Q: The target is a bacterial DUF2237 domain-containing protein: MADRNVLGGPLDPCGTEPLTGFYRDGCCSTGPQDLGRHTICGVVTAEFLAHQRSIGNDLSTPMPAYRFPGLVPGDRWCVTALNWLRAHEDGHACPVVLASTHEATLESVPLEVLRQYAVDVPDDLTDL

The starting minibinder is: GVDPFIKELAQLVKEDKPKDMVKILTGPDGLKVLARMYNEHYDVLVQVMRKLMKDSDLYSELTRSIHENLKKEKDPDIQVAVAKVLFEYFM

Predicted starting complex, target first:
Amino acid sequence: MADRNVLGGPLDPCGTEPLTGFYRDGCCSTGPQDLGRHTICGVVTAEFLAHQRSIGNDLSTPMPAYRFPGLVPGDRWCVTALNWLRAHEDGHACPVVLASTHEATLESVPLEVLRQYAVDVPDDLTDL
Amino acid sequence: GVDPFIKELAQLVKEDKPKDMVKILTGPDGLKVLARMYNEHYDVLVQVMRKLMKDSDLYSELTRSIHENLKKEKDPDIQVAVAKVLFEYFM
Repeated sequence: MADRNVLGGPLDPCGTEPLTGFYRDGCCSTGPQDLGRHTICGVVTAEFLAHQRSIGNDLSTPMPAYRFPGLVPGDRWCVTALNWLRAHEDGHACPVVLASTHEATLESVPLEVLRQYAVDVPDDLTDL
Repeated sequence: GVDPFIKELAQLVKEDKPKDMVKILTGPDGLKVLARMYNEHYDVLVQVMRKLMKDSDLYSELTRSIHENLKKEKDPDIQVAVAKVLFEYFM
């Protein structure tokens, strides 16, 4: 069964440069082992990255042993749902790609909240 | 070795003492303990992380310490295992 996005469609890839996802396959797919729930395809901003660093989640510093180059503004990343929600609550959340955001996110973050940050708006939902 | 710390962490999970877990993991052997749990005691790692992820302050304290200590770590096997922990639970 293919993974579904928060809009009910097939889950689109998020990004491969840098390579993201719990399974490191460029997709925000998830499973029982993904306790962090790497389900939100975010388009990171300088503000979001600074916020994440301020809470100890340093997404900017390279980790060469793991081939992680560090994120820069504009990169796509499968952000953990709780860390994105903390950023939203603190007023620093990054934009999200709904088509690439896994439906499991809805267990923690309502679609209405995600839509406030959406960079993609399907015509069907826009017309409603 | 680090095995006594891992036995202690398993007990601290049962006792619900996450501050004491963080004290071990931010201590001088913390990265070695994380790496050993990831590679050989994954079930203990999962239980510890489940407790720590519920407390924002402890989560931030641990994650910050891991990043700081990782900058100094020279053993590539520890570096890789600890990076995997960071990416599975935090990044």

A: All the structures and binding effects discussed here are computed, not measured.

Q: What does the replacement F90Y do to the binder?

A: Phe90 hydrogen-bonds through its backbone to the target's Asn57 and Asn83. With tyrosine, predicted affinity is about the same, so the starting design remains the baseline for comparison. The backbone now bonds to target Thr80 and Asn83, and this reliance on the main chain may be why an added hydroxyl matters little.

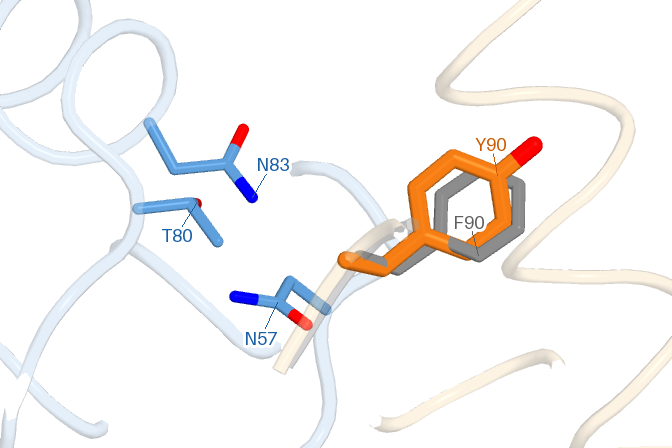
F90Y is shown with the old side chain in gray, the new one in orange, and target Asn57, Thr80 and Asn83 in blue. Dashes in these pictures mark polar contacts in a single prediction; some don't hold up in repeat predictions, and the text doesn't count them.

Q: And R64M, in the binder's fifth helix?

A: Arg64 hydrogen-bonds to the backbone of target Ser54 and rests against Gly56. The candidate is predicted to bind about as well as the baseline, which stays. Methionine lies against target Ile55 and Gly56, perhaps making up for the lost bond with nonpolar contact.

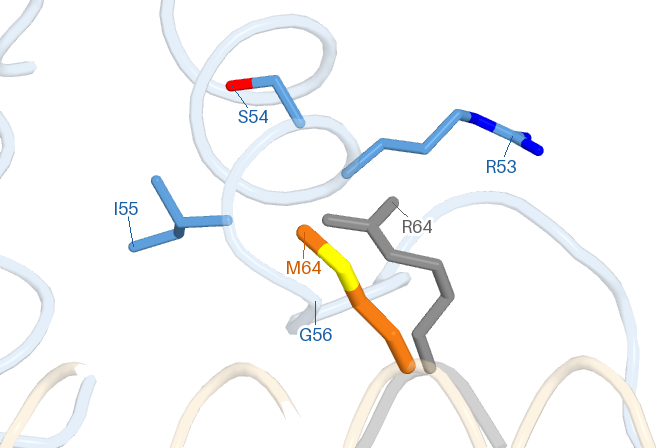
R64M appears beside target Ser54, Ile55 and Gly56.

Q: What about F87I, in the sixth helix?

A: The binder's Phe87 nestles among target Met63, Tyr66, Phe68 and Trp77, while its backbone bonds to His38. Predicted affinity is far lower with isoleucine. The backbone bond survives, but the side chain reaches only Tyr66, suggesting that it is too short to fill this largely aromatic pocket.

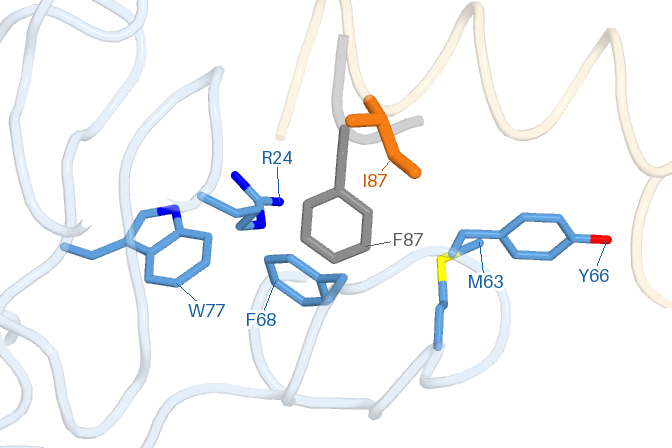
F87I is drawn with target Met63, Tyr66, Phe68 and Trp77.

Q: How does F87E compare with the baseline?

A: It removes the same ring from the same pocket, and is predicted to bind far worse. Glutamate keeps the backbone bond to target His38 and touches Arg24, but loses the hydrophobic contacts. A nearby positive charge apparently cannot compensate.

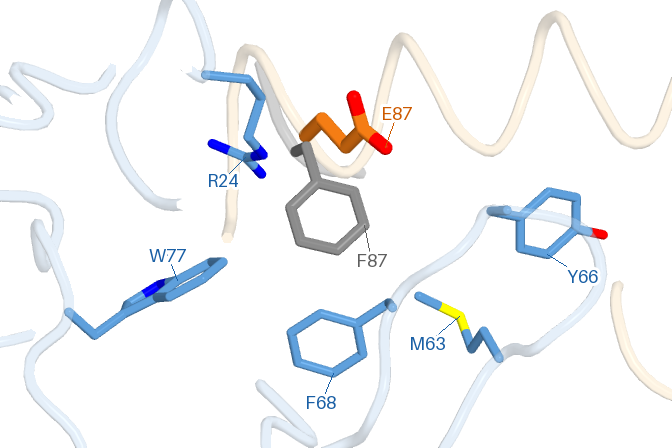
Target Arg24, Met63, Tyr66, Phe68 and Trp77 surround F87E.

Q: What happens with S56F?

A: Ser56, in the binder's fifth helix, only grazes target Arg86. This candidate is predicted to bind far better and becomes the baseline. The ring lies against target Ile55 and Arg86, probably covering surface that serine leaves open. Elsewhere, binder Met53 gains contact with target Leu82, binder Thr63 meets target Asn57, and the backbone of binder Phe90 bonds to target Thr80.

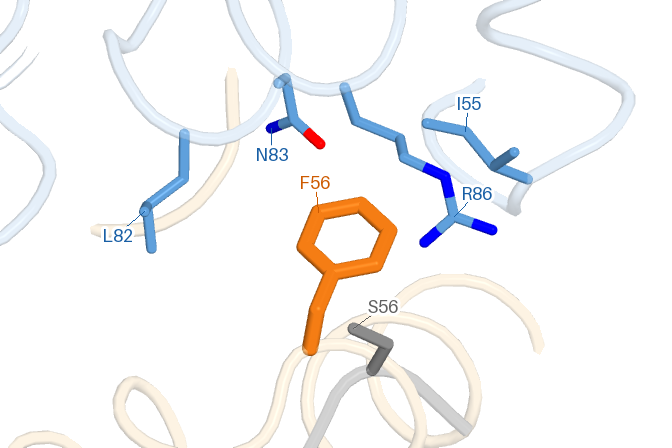
S56F is shown near target Ile55, Leu82, Asn83 and Arg86.

Q: With Phe56 in the binder, what does F87A do?

A: Here binder Phe87 touches target Arg24 as well as Met63, Tyr66, Phe68 and Trp77. Alanine gives lower predicted affinity. Only the Tyr66 contact and the backbone bond to target His38 remain, so the likely cost is an underfilled pocket.

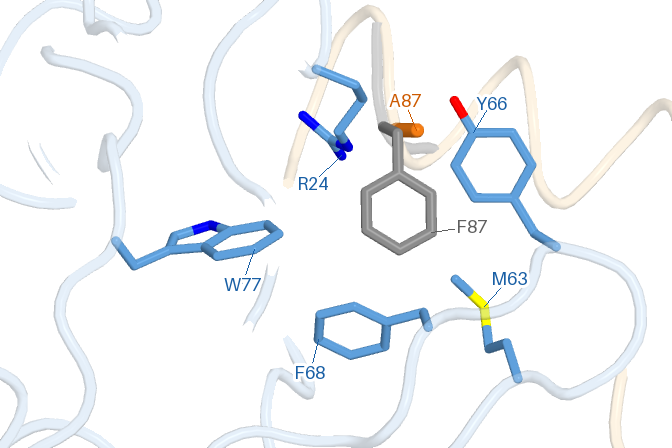
F87A appears with target Arg24, Met63, Tyr66, Phe68 and Trp77.

Q: And F87K?

A: The baseline still has Phe87 in that pocket, and with lysine it is predicted to bind far worse. Lysine loses the hydrophobic contacts and sits against target Arg24, plausibly adding repulsion between positive charges. Binder Lys84 also loses touch with target Tyr66.

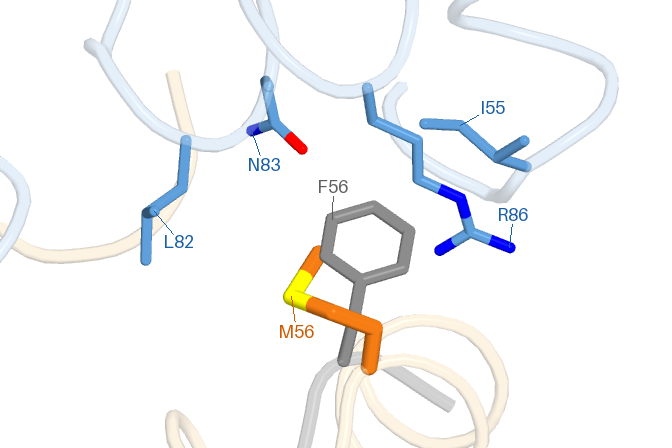
F87K is drawn among target residues including Phe22, Arg24, Tyr66 and Trp77.

Q: How does F56M fare?

A: Binder Phe56 rests on target Ile55 and Arg86. Predicted affinity is lower with methionine. It keeps the Arg86 contact, and both its backbone and binder Ser60 gain hydrogen bonds to that arginine. However, it misses Ile55, and binder Met53 parts from target Leu82. The nonpolar contacts seem to be worth more than the added bonds.

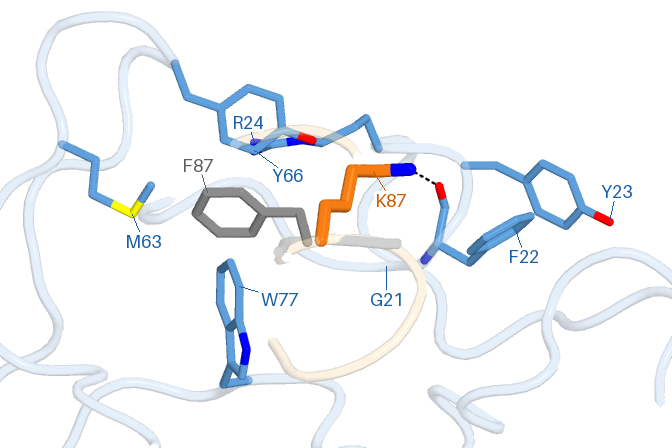
Target Ile55, Leu82, Asn83 and Arg86 frame F56M.

Q: What about F56L?

A: This again replaces the ring spanning target Ile55 and Arg86, and the candidate is predicted to bind worse. Leucine touches target Leu82 and Arg86 but not Ile55, and the neighboring contacts that arrived with Phe56 disappear. Hydrophobicity without the ring's reach appears insufficient.

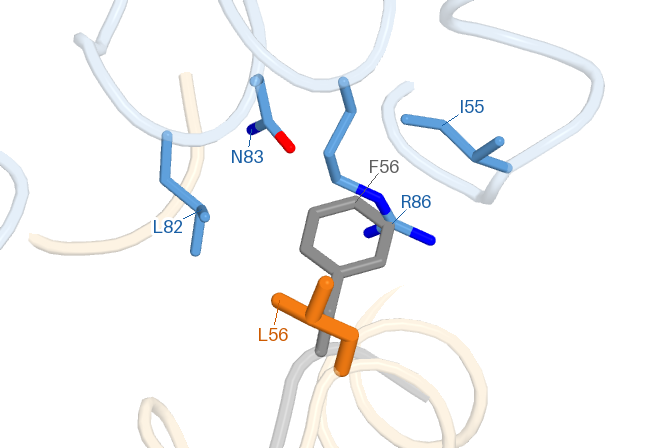
F56L is shown beside target Ile55, Leu82, Asn83 and Arg86.

Q: What does L86I change?

A: Leu86, in the binder's sixth helix, leans on target Met63. Its isomer has far lower predicted affinity. Isoleucine hardly reaches Met63, binder Met53 loses target Leu82, and binder Phe90 loses its bond to target Asn57. Branching next to the backbone may alter how the helix seats, though the contacts only partly explain so large an effect.

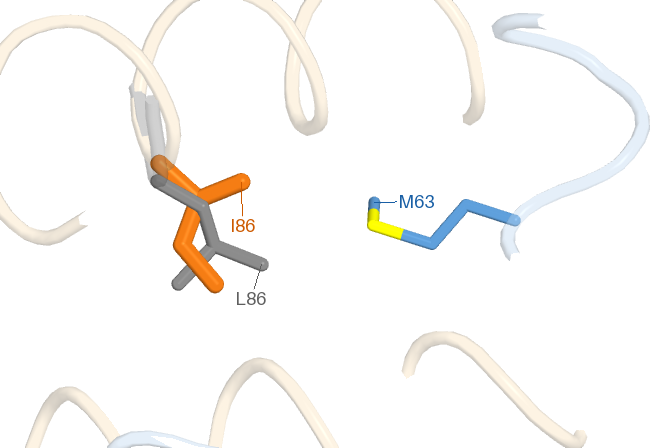
L86I appears next to target Met63.

Q: And E88F?

A: The binder's Glu88 lies against target Phe22. With phenylalanine, the design is predicted to bind worse. The ring also touches Phe22, while binder Tyr59 takes over from Met53 against target Leu82. These contacts offer no clear reason for the decline.

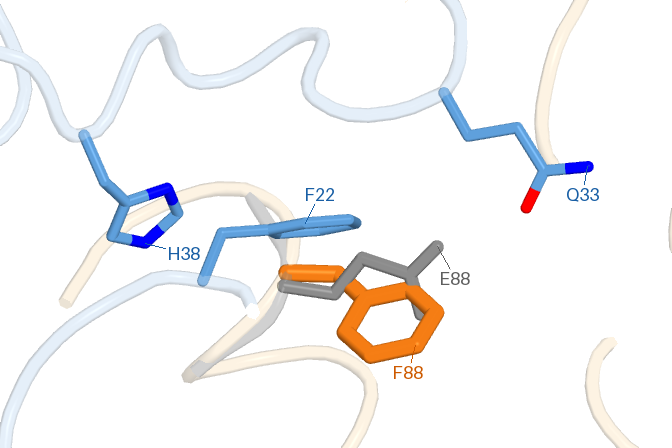
E88F is drawn with target Phe22, Gln33 and His38.

Q: What comes of T63N, in the fifth helix?

A: Binder Thr63 touches Gly56 and Asn57 in a target loop. Predicted affinity is higher with asparagine, so T63N joins S56F in the baseline. Asparagine keeps both contacts and adds hydrogen bonds to Asn57 and the backbone of Gly56, which likely explain the gain: an amide suits a loop's exposed polar groups. Binder Tyr59 also meets target Leu82, although binder Lys71 comes near the similarly charged target Arg53.

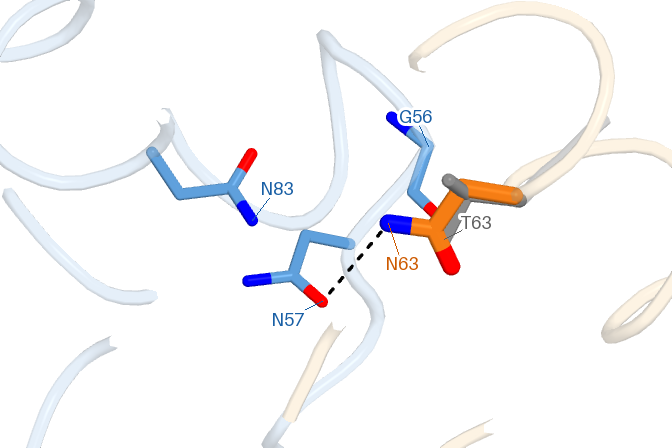
T63N is shown with target Gly56, Asn57 and Asn83.

Q: From there, what does N63M do?

A: Binder Asn63 both touches and hydrogen-bonds to target Gly56 and Asn57. The methionine candidate is predicted to bind worse. It still touches both and even reaches target Asn83, but the hydrogen bonds are gone, supporting the idea that polar pairing matters more here than bulk.

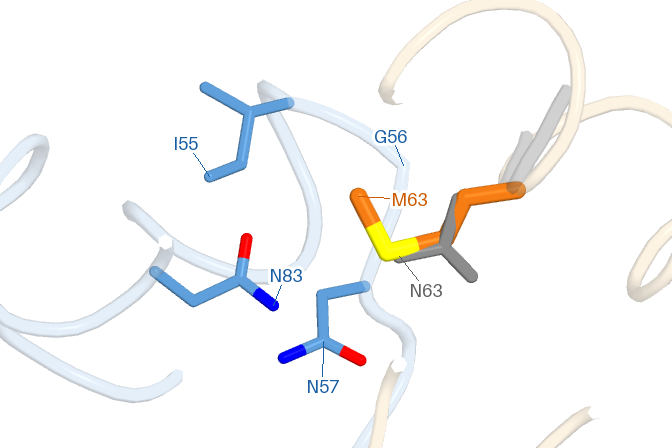
N63M appears near target Ile55, Gly56, Asn57 and Asn83.

Q: How about M91R, at the binder's C-terminus?

A: Met91 tucks against target Leu59, Met63 and Phe68, with its backbone bonded to Trp77. Arginine lowers the predicted affinity. It keeps Leu59 and the Trp77 bond and adds a hydrogen bond to the backbone of target Asp58, but leaves Met63 and Phe68. Losing that hydrophobic contact probably outweighs the polar gain.

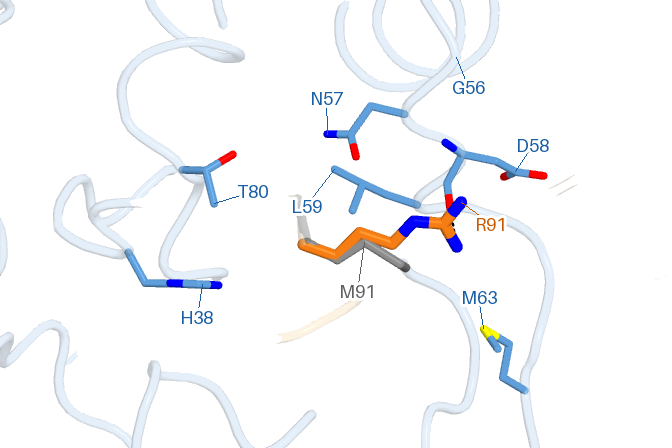
M91R is drawn with target residues including Asp58, Leu59 and Met63.

Q: What is the effect of R64F?

A: Binder Arg64 still bonds to the backbone of target Ser54 and touches Gly56. Predicted affinity is essentially unchanged, and the baseline keeps arginine. The ring lies along target Ser54, Ile55 and Gly56 without the hydrogen bond, which looks like another even trade at this position.

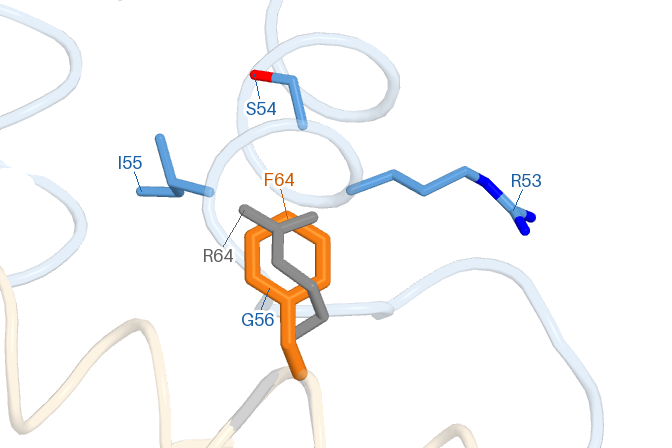
Target Arg53, Ser54, Ile55 and Gly56 are shown around R64F.

Q: And F56L, now that the binder carries Asn63?

A: In this baseline, Phe56 contacts target Ile55, Leu82, Asn83 and Arg86. The candidate is predicted to bind far worse. Leucine retains only Leu82 and Arg86, and binder Ser60 and Asn63 lose their bonds to the target backbone at Ile55 and Gly56. A new salt bridge from binder Asp57 to target Arg86 does not appear to offset this. The ring may help hold the fifth helix where its polar neighbors can bond.

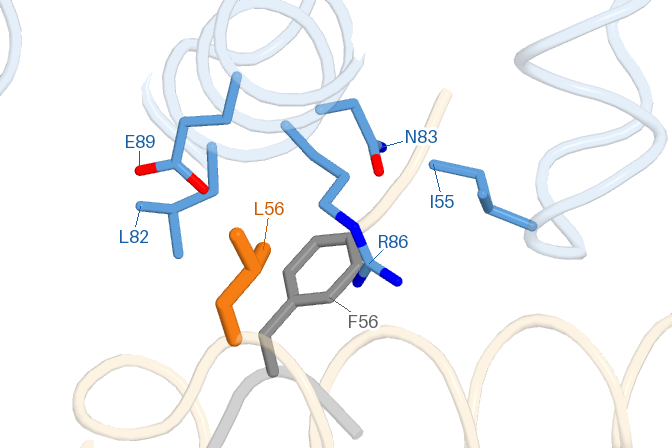
F56L appears with target Ile55, Leu82, Asn83, Arg86 and Glu89.

Q: Which design ranks highest overall?

A: The S56F/T63N candidate, which is predicted to bind far better than the start and has a confidently modelled interface: GVDPFIKELAQLVKEDKPKDMVKILTGPDGLKVLARMYNEHYDVLVQVMRKLMKDFDLYSELNRSIHENLKKEKDPDIQVAVAKVLFEYFM

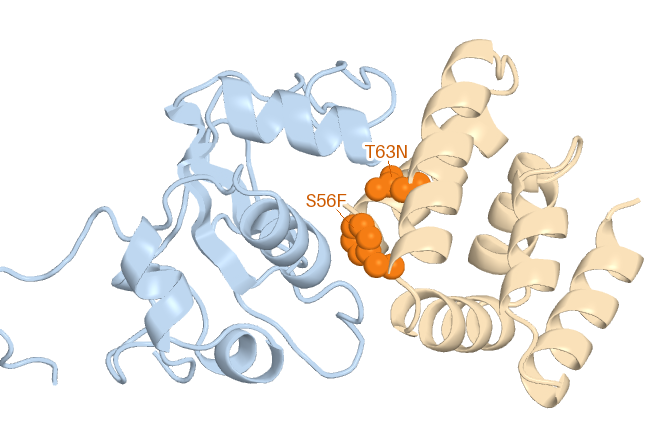
The whole complex shows the target in pale blue, the binder in pale orange, and the S56F/T63N side chains as orange spheres.

Q: What does this target want from a binder?

A: The predictions favor an interface carried by the binder's fifth and sixth helices, with a phenylalanine anchoring each. Phe56 covers target Ile55, Leu82, Asn83 and Arg86, while Phe87 fills the pocket of target Met63, Tyr66, Phe68 and Trp77. They also favor binder Leu86 and Met91 against target Met63, and asparagine at binder position 63 to hydrogen-bond with target Gly56 and Asn57.

Binder position 64 tolerates methionine or phenylalanine, and position 90 accepts tyrosine. To preserve predicted affinity, avoid smaller aliphatic residues at either anchor, charge at 87, arginine at 91, isoleucine at 86, methionine at 63 and phenylalanine in place of Glu88.